# A nanobody against ribosomal protein uL22

The surface this nanobody covers consists of a strand near the N terminus of its target and the helix lying beside it. The target is uL22, a protein of the large ribosomal subunit, from Gammaproteobacteria. All structures here are models, and the effects on binding are estimates drawn from them that have not been tested by experiment.

Target sequence: MTQTVTAKLRNYRSSAQKIRELVCLLKGRSVEKALDNLVYCQRKGAIMLKKLLESSIANAENNLGLDIDELIVSKVVVDEGATLKRFRARAKGRGTRILKRTCHVMVELKNMEEE

Starting nanobody sequence: QVQLVESGGGLVQAGGSLRLSCAVSGRTFSDYYMGWFRQAPGKEREFVAGIDWDGSSTYVADSAKGRFTISRDNAKNSVYLQMDSLKPEDTALYYCAAGDGDIIFFYGPPSQYAYWGQGTQVTVSS

Numbering runs sequentially along each chain, without an antibody scheme. In the starting model, the binder's third variable loop, CDR3, pairs with the target strand: D102, I104 and F106 form backbone hydrogen bonds with target R10, K8 and T6, respectively. Binder F105, Y107 and P109 rest against the helix. In CDR2, binder D52, W53, S56 and S57 gather around target K8, while S30 of CDR1 reaches target R10. Each variant is made from and compared with the reference, the best design so far, beginning with the starting nanobody. All replacements are in the binder.

1. Combining G to Q at position 101 with P to T at position 109 is computed to be strongly unfavorable. In the reference, binder G101 only grazes target R10, and binder P109 rests on target N63. The variant has no reliably modelled placement, so its new contacts cannot be read. Glycine and proline both have unusual backbone preferences, and losing either could reshape CDR3, but their effects are not separated here.

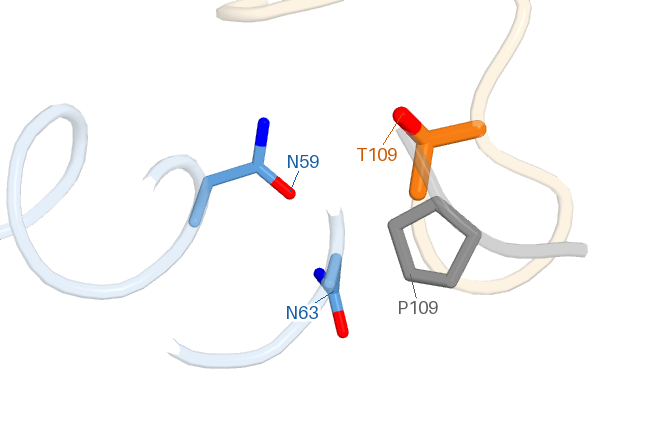
P to T at position 109, with the old side chain in gray, the new one in orange and target N59 and N63 in blue. These views use one predicted model apiece and draw its polar contacts as dashes; the text goes by what most predictions agree on, which may be fewer bonds.

2. This variant carries W to S at position 53 and D to Y at position 102, a pair computed to be highly unfavorable. Binder W53 normally lies against target K8 and R10, while binder D102 forms a salt bridge with that arginine. Serine offers little packing surface and tyrosine has no negative charge. Either loss might explain why the model no longer finds a convincing arrangement.

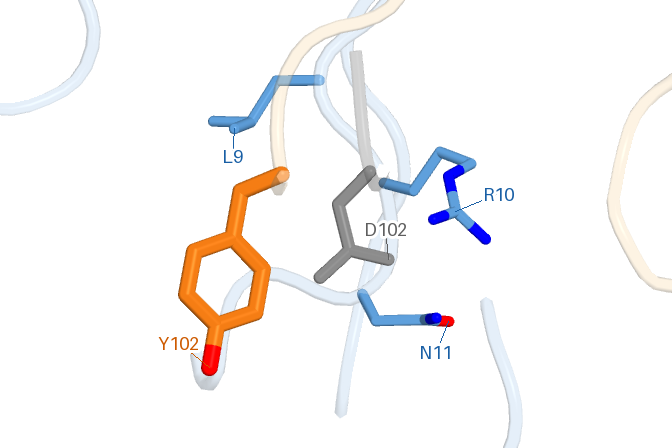
D to Y at position 102, beside target L9, R10 and N11.

3. On its own, G to Y at position 101 is computed to be strongly unfavorable. The glycine hardly meets target R10, yet with tyrosine the binder's position becomes uncertain. Direct contacts do not explain this. The loop may need backbone angles, or a tight fit against itself, that glycine allows.

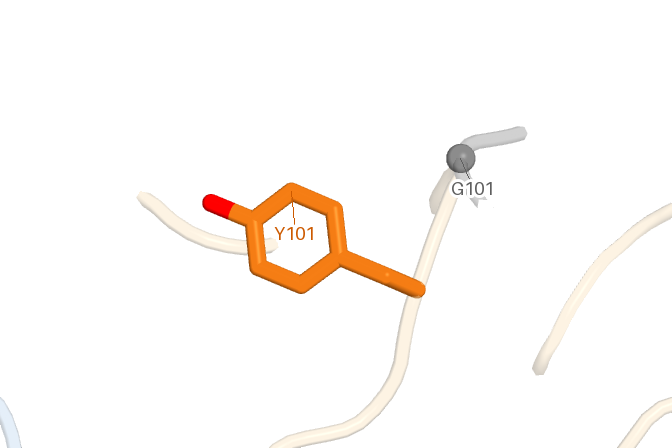
G to Y at position 101, overlaid on the reference pose, with no target residue near enough to draw.

4. The replacement I to M at position 103 is computed to be very unfavorable. Binder I103 sits against target L9, whereas the methionine variant yields no dependable complex. Both side chains are hydrophobic, but isoleucine branches next to the backbone and favors an extended strand. That shape may matter between binder D102 and I104, which pair with the target's backbone.

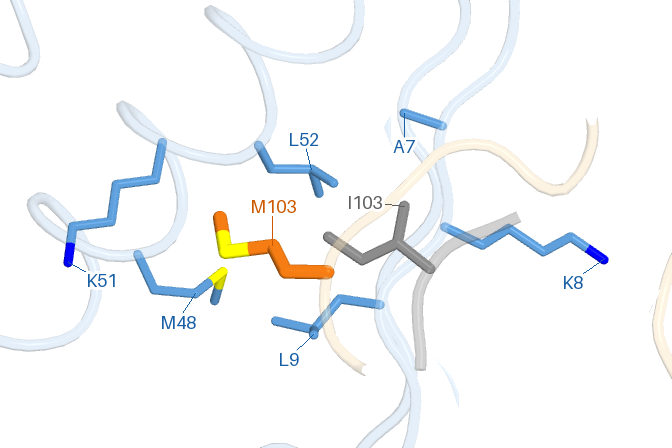
I to M at position 103, with target residues including L9, M48, K51 and L52.

5. Together, Y to R at position 59 and F to L at position 105 are computed to be favorable. Binder R59 keeps the tyrosine's packing against target T6 and adds a hydrogen bond to it. Binder L105 still touches target S55 and N59 but gives up the phenylalanine's contacts with target A7 and S56. Nearby, a backbone hydrogen bond appears between binder F106 and target N59. The added polar contacts may outweigh the lost packing, though this variant cannot assign credit to either replacement. Both are carried into the new reference.

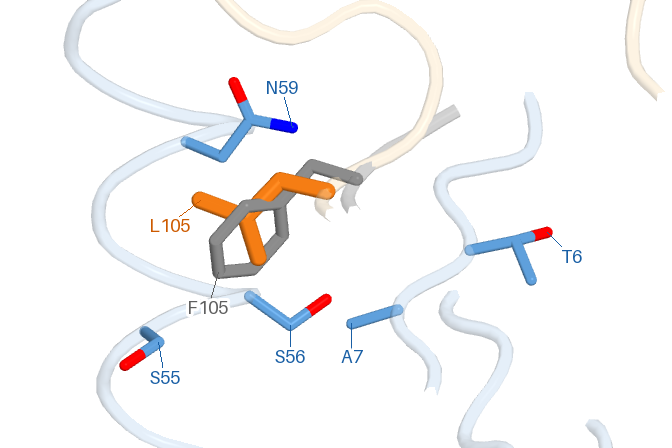
F to L at position 105, among target T6, A7, S55, S56 and N59.

6. Changing G to L at position 101 is computed to be strongly unfavorable. The reference has only a glancing contact with target R10 here, and the variant cannot be placed with confidence. Variants with glutamine, tyrosine and leucine all fare badly despite their different chemistry, which suggests that the loop depends on glycine itself.

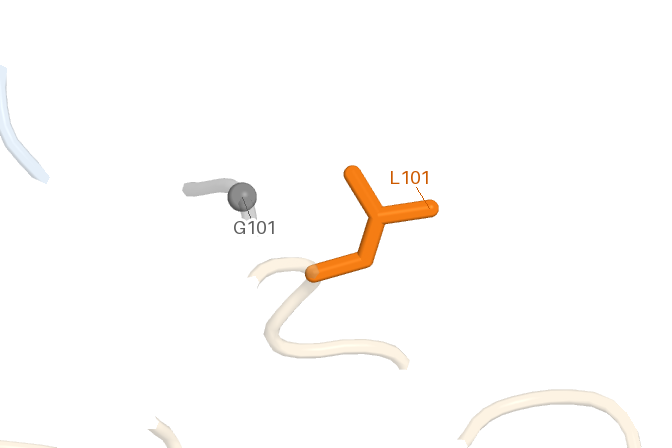
G to L at position 101, overlaid on the reference pose, with no target residue close enough to show.

7. The effect of S to T at position 57 is computed to be favorable. Both residues hydrogen-bond to target K8, so the contacts do not explain the gain. Threonine keeps the hydroxyl and adds a methyl group, which may steady the local backbone or orient the hydroxyl toward the lysine. Binder T57 joins R59 and L105 in the reference.

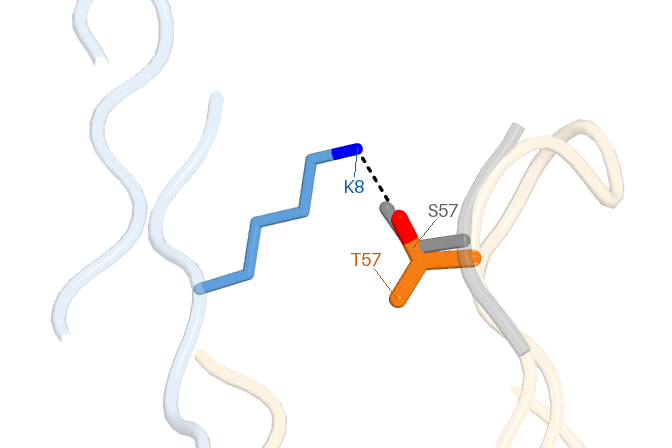
S to T at position 57, next to target K8.

8. At the same site, T to K at position 57 is computed to be highly unfavorable. The hydroxyl that bonds to target K8 is gone, and no trustworthy pose emerges. A likely reason is that lysine cannot accept that hydrogen bond and brings its own positive charge toward the target's.

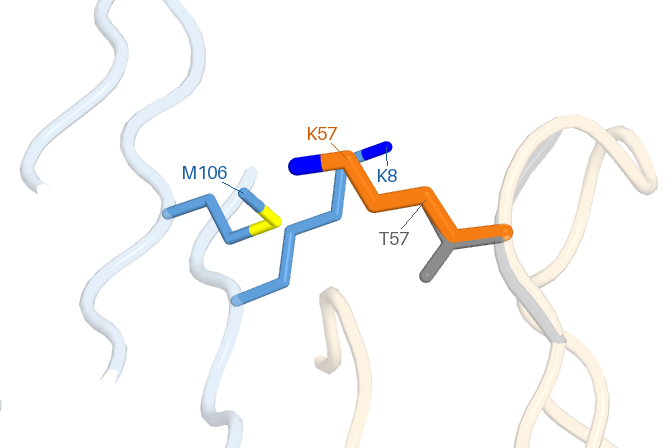
T to K at position 57, overlaid on the reference pose near target K8 and M106.

9. A variant with D to T at position 102 and Y to F at position 107 is computed to be strongly unfavorable. Binder T102 retains the backbone hydrogen bond with target R10 but loses the aspartate's salt bridge and packing. Binder F107 lies against target L64 as the tyrosine does, and binder I103 gains contact with target L52. The missing negative charge is the likeliest cause, suggesting that backbone pairing alone is insufficient, although a role for the tyrosine hydroxyl cannot be excluded.

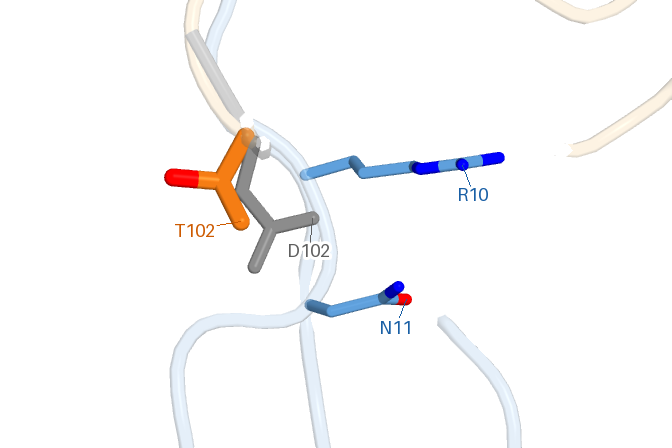
D to T at position 102, beside target R10 and N11.

10. Restoring the starting residue, R to Y at position 59, is computed to be unfavorable. In the current reference, binder R59 touches and hydrogen-bonds to target T6 and also forms a salt bridge with target E108. Tyrosine trades these for a hydrogen bond to the backbone of target T4. Because nothing else is replaced, this comparison supports arginine in its own right, probably for its reach and positive charge.

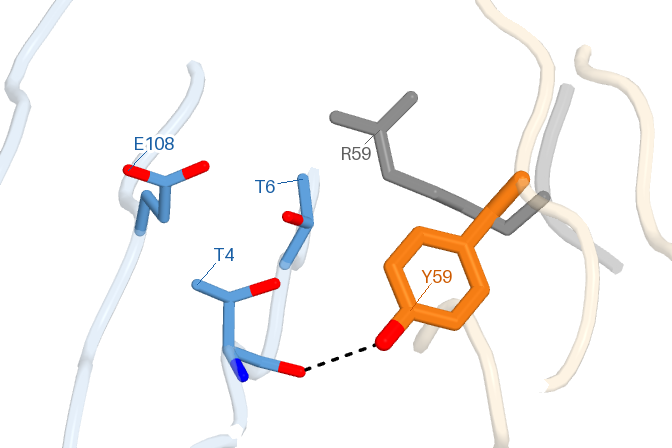
R to Y at position 59, with target T4, T6 and E108.

11. Pairing R to E at position 59 with L to F at position 105 is computed to be very unfavorable. Binder E59 makes no lasting contact with the target, plausibly because target E108 repels it. Binder F105 touches target A7, S55 and S56 but loses the leucine's contact with target N59. The backbone hydrogen bonds from binder S30 to target R10 and from binder F106 to target N59 also disappear. The latter bond comes and goes with leucine in these paired variants, hinting at a better fit against the helix without isolating it.

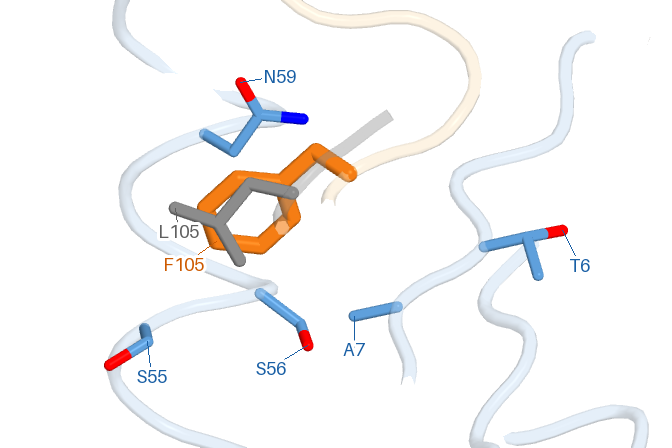
L to F at position 105, among target T6, A7, S55, S56 and N59.

12. In CDR1, D to E at position 31 is computed to be roughly neutral. Binder D31 scarcely reaches target R10, whereas the longer glutamate forms a salt bridge and a backbone hydrogen bond with it. Meanwhile, binder S30 loses its backbone hydrogen bond to the same arginine. Gain and loss may cancel, so an attractive new contact need not improve the whole interface. The reference keeps D31.

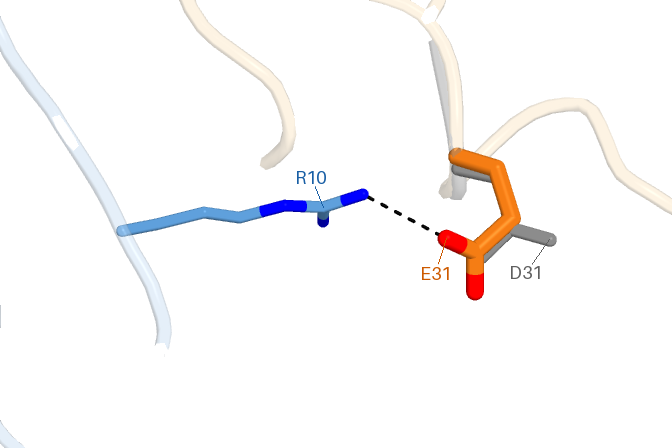
D to E at position 31, next to target R10.

13. Made together, G to Y at position 108 and P to H at position 109 are computed to be strongly unfavorable. Binder G108 brushes target N59 and N63, and binder P109 leans on the latter. With both replaced, the model cannot settle on a binding arrangement. The larger rings may crowd the helix, or the loop may lose a shape set by glycine and proline.

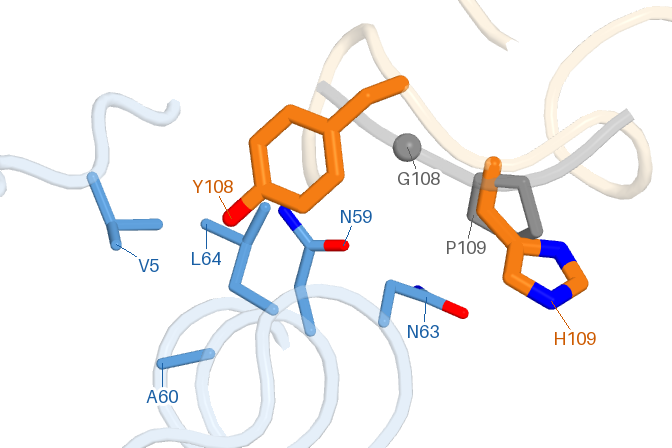
G to Y at position 108 and P to H at position 109, overlaid on the reference pose near target V5, N59, A60, N63 and L64.

14. The combination of T to V at position 57 and F to W at position 106 is computed to be highly unfavorable. In the reference, binder T57 hydrogen-bonds to target K8, while binder F106 lies against target T6 and makes backbone hydrogen bonds with it and with target N59. The variant's pose is too uncertain to interpret. Valine has threonine's shape without its hydroxyl, and tryptophan may be too bulky beside the strand, so either could be responsible.

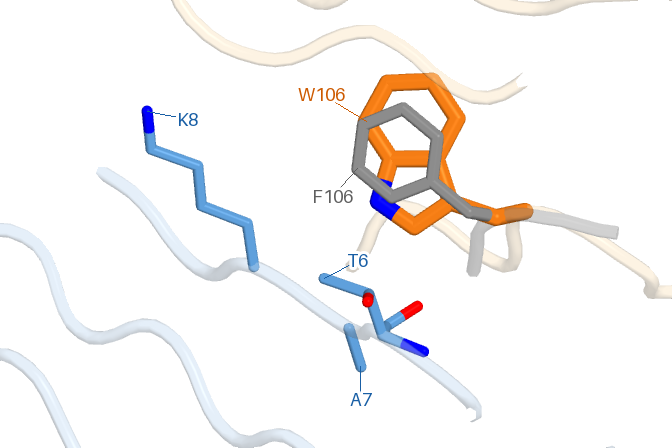
F to W at position 106, overlaid on the reference pose near target T6, A7 and K8.

15. Changing L to P at position 105 is computed to be very unfavorable. Binder L105 fits against target S55 and N59, while the proline variant has no credible placement. Proline reaches less far and restricts the backbone, which probably disturbs the strand pairing of binder I104 and F106 on either side.

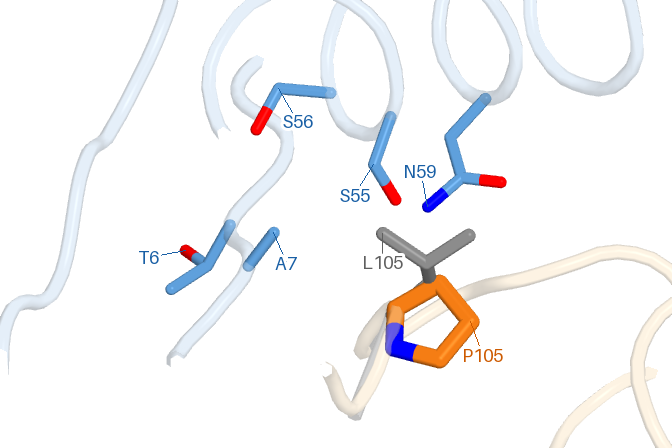
L to P at position 105, among target T6, A7, S55, S56 and N59.

16. The replacement W to F at position 53 is computed to be strongly unfavorable. Tryptophan covers target K8 and R10, and with phenylalanine the complex is no longer modelled reliably. The broad, electron-rich indole ring is well suited to long, positively charged side chains. Phenylalanine, like the serine in variant 2, may offer them too little surface.

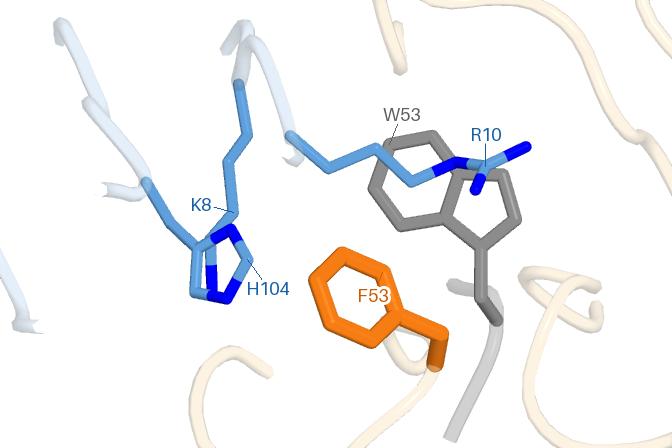
W to F at position 53, with target K8, R10 and H104.

The best design is variant 7, carrying S to T at position 57, Y to R at position 59 and F to L at position 105. Relative to the start, this set is computed to be strongly favorable, and its interface is predicted with moderate confidence.

Final nanobody sequence: QVQLVESGGGLVQAGGSLRLSCAVSGRTFSDYYMGWFRQAPGKEREFVAGIDWDGSTTRVADSAKGRFTISRDNAKNSVYLQMDSLKPEDTALYYCAAGDGDIILFYGPPSQYAYWGQGTQVTVSS

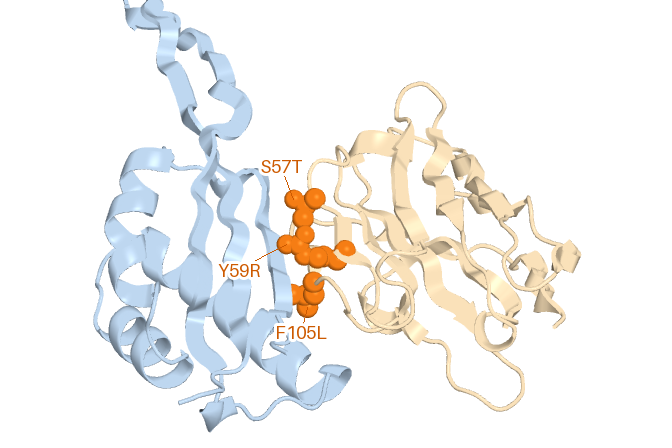
The whole final complex, with the target in pale blue, the binder in pale orange and the replaced side chains T57, R59 and L105 as orange spheres.

For this target, the predictions favor a binder that pairs its CDR3 backbone with the strand from T6 to R10 and complements the charges around it. Target K8 is met by acidic D52 and small hydroxyl side chains at binder positions 56 and 57, preferably threonine at 57. Target R10 appears to want an acid at binder position 102, with the large ring of binder W53 spanning both basic residues. Arginine at binder position 59 suits target T6 and E108.

The favored packing places branched I103 against target L9, and binder L105, Y107 and P109 along the helix, although the evidence for these last residues comes mostly from paired replacements. The predictions argue against replacing binder G101, shrinking W53, exchanging I103 for methionine or putting proline at 105. They also discourage placing like charges opposite target K8 or E108 and, less certainly, adding bulk at binder positions 106, 108 and 109.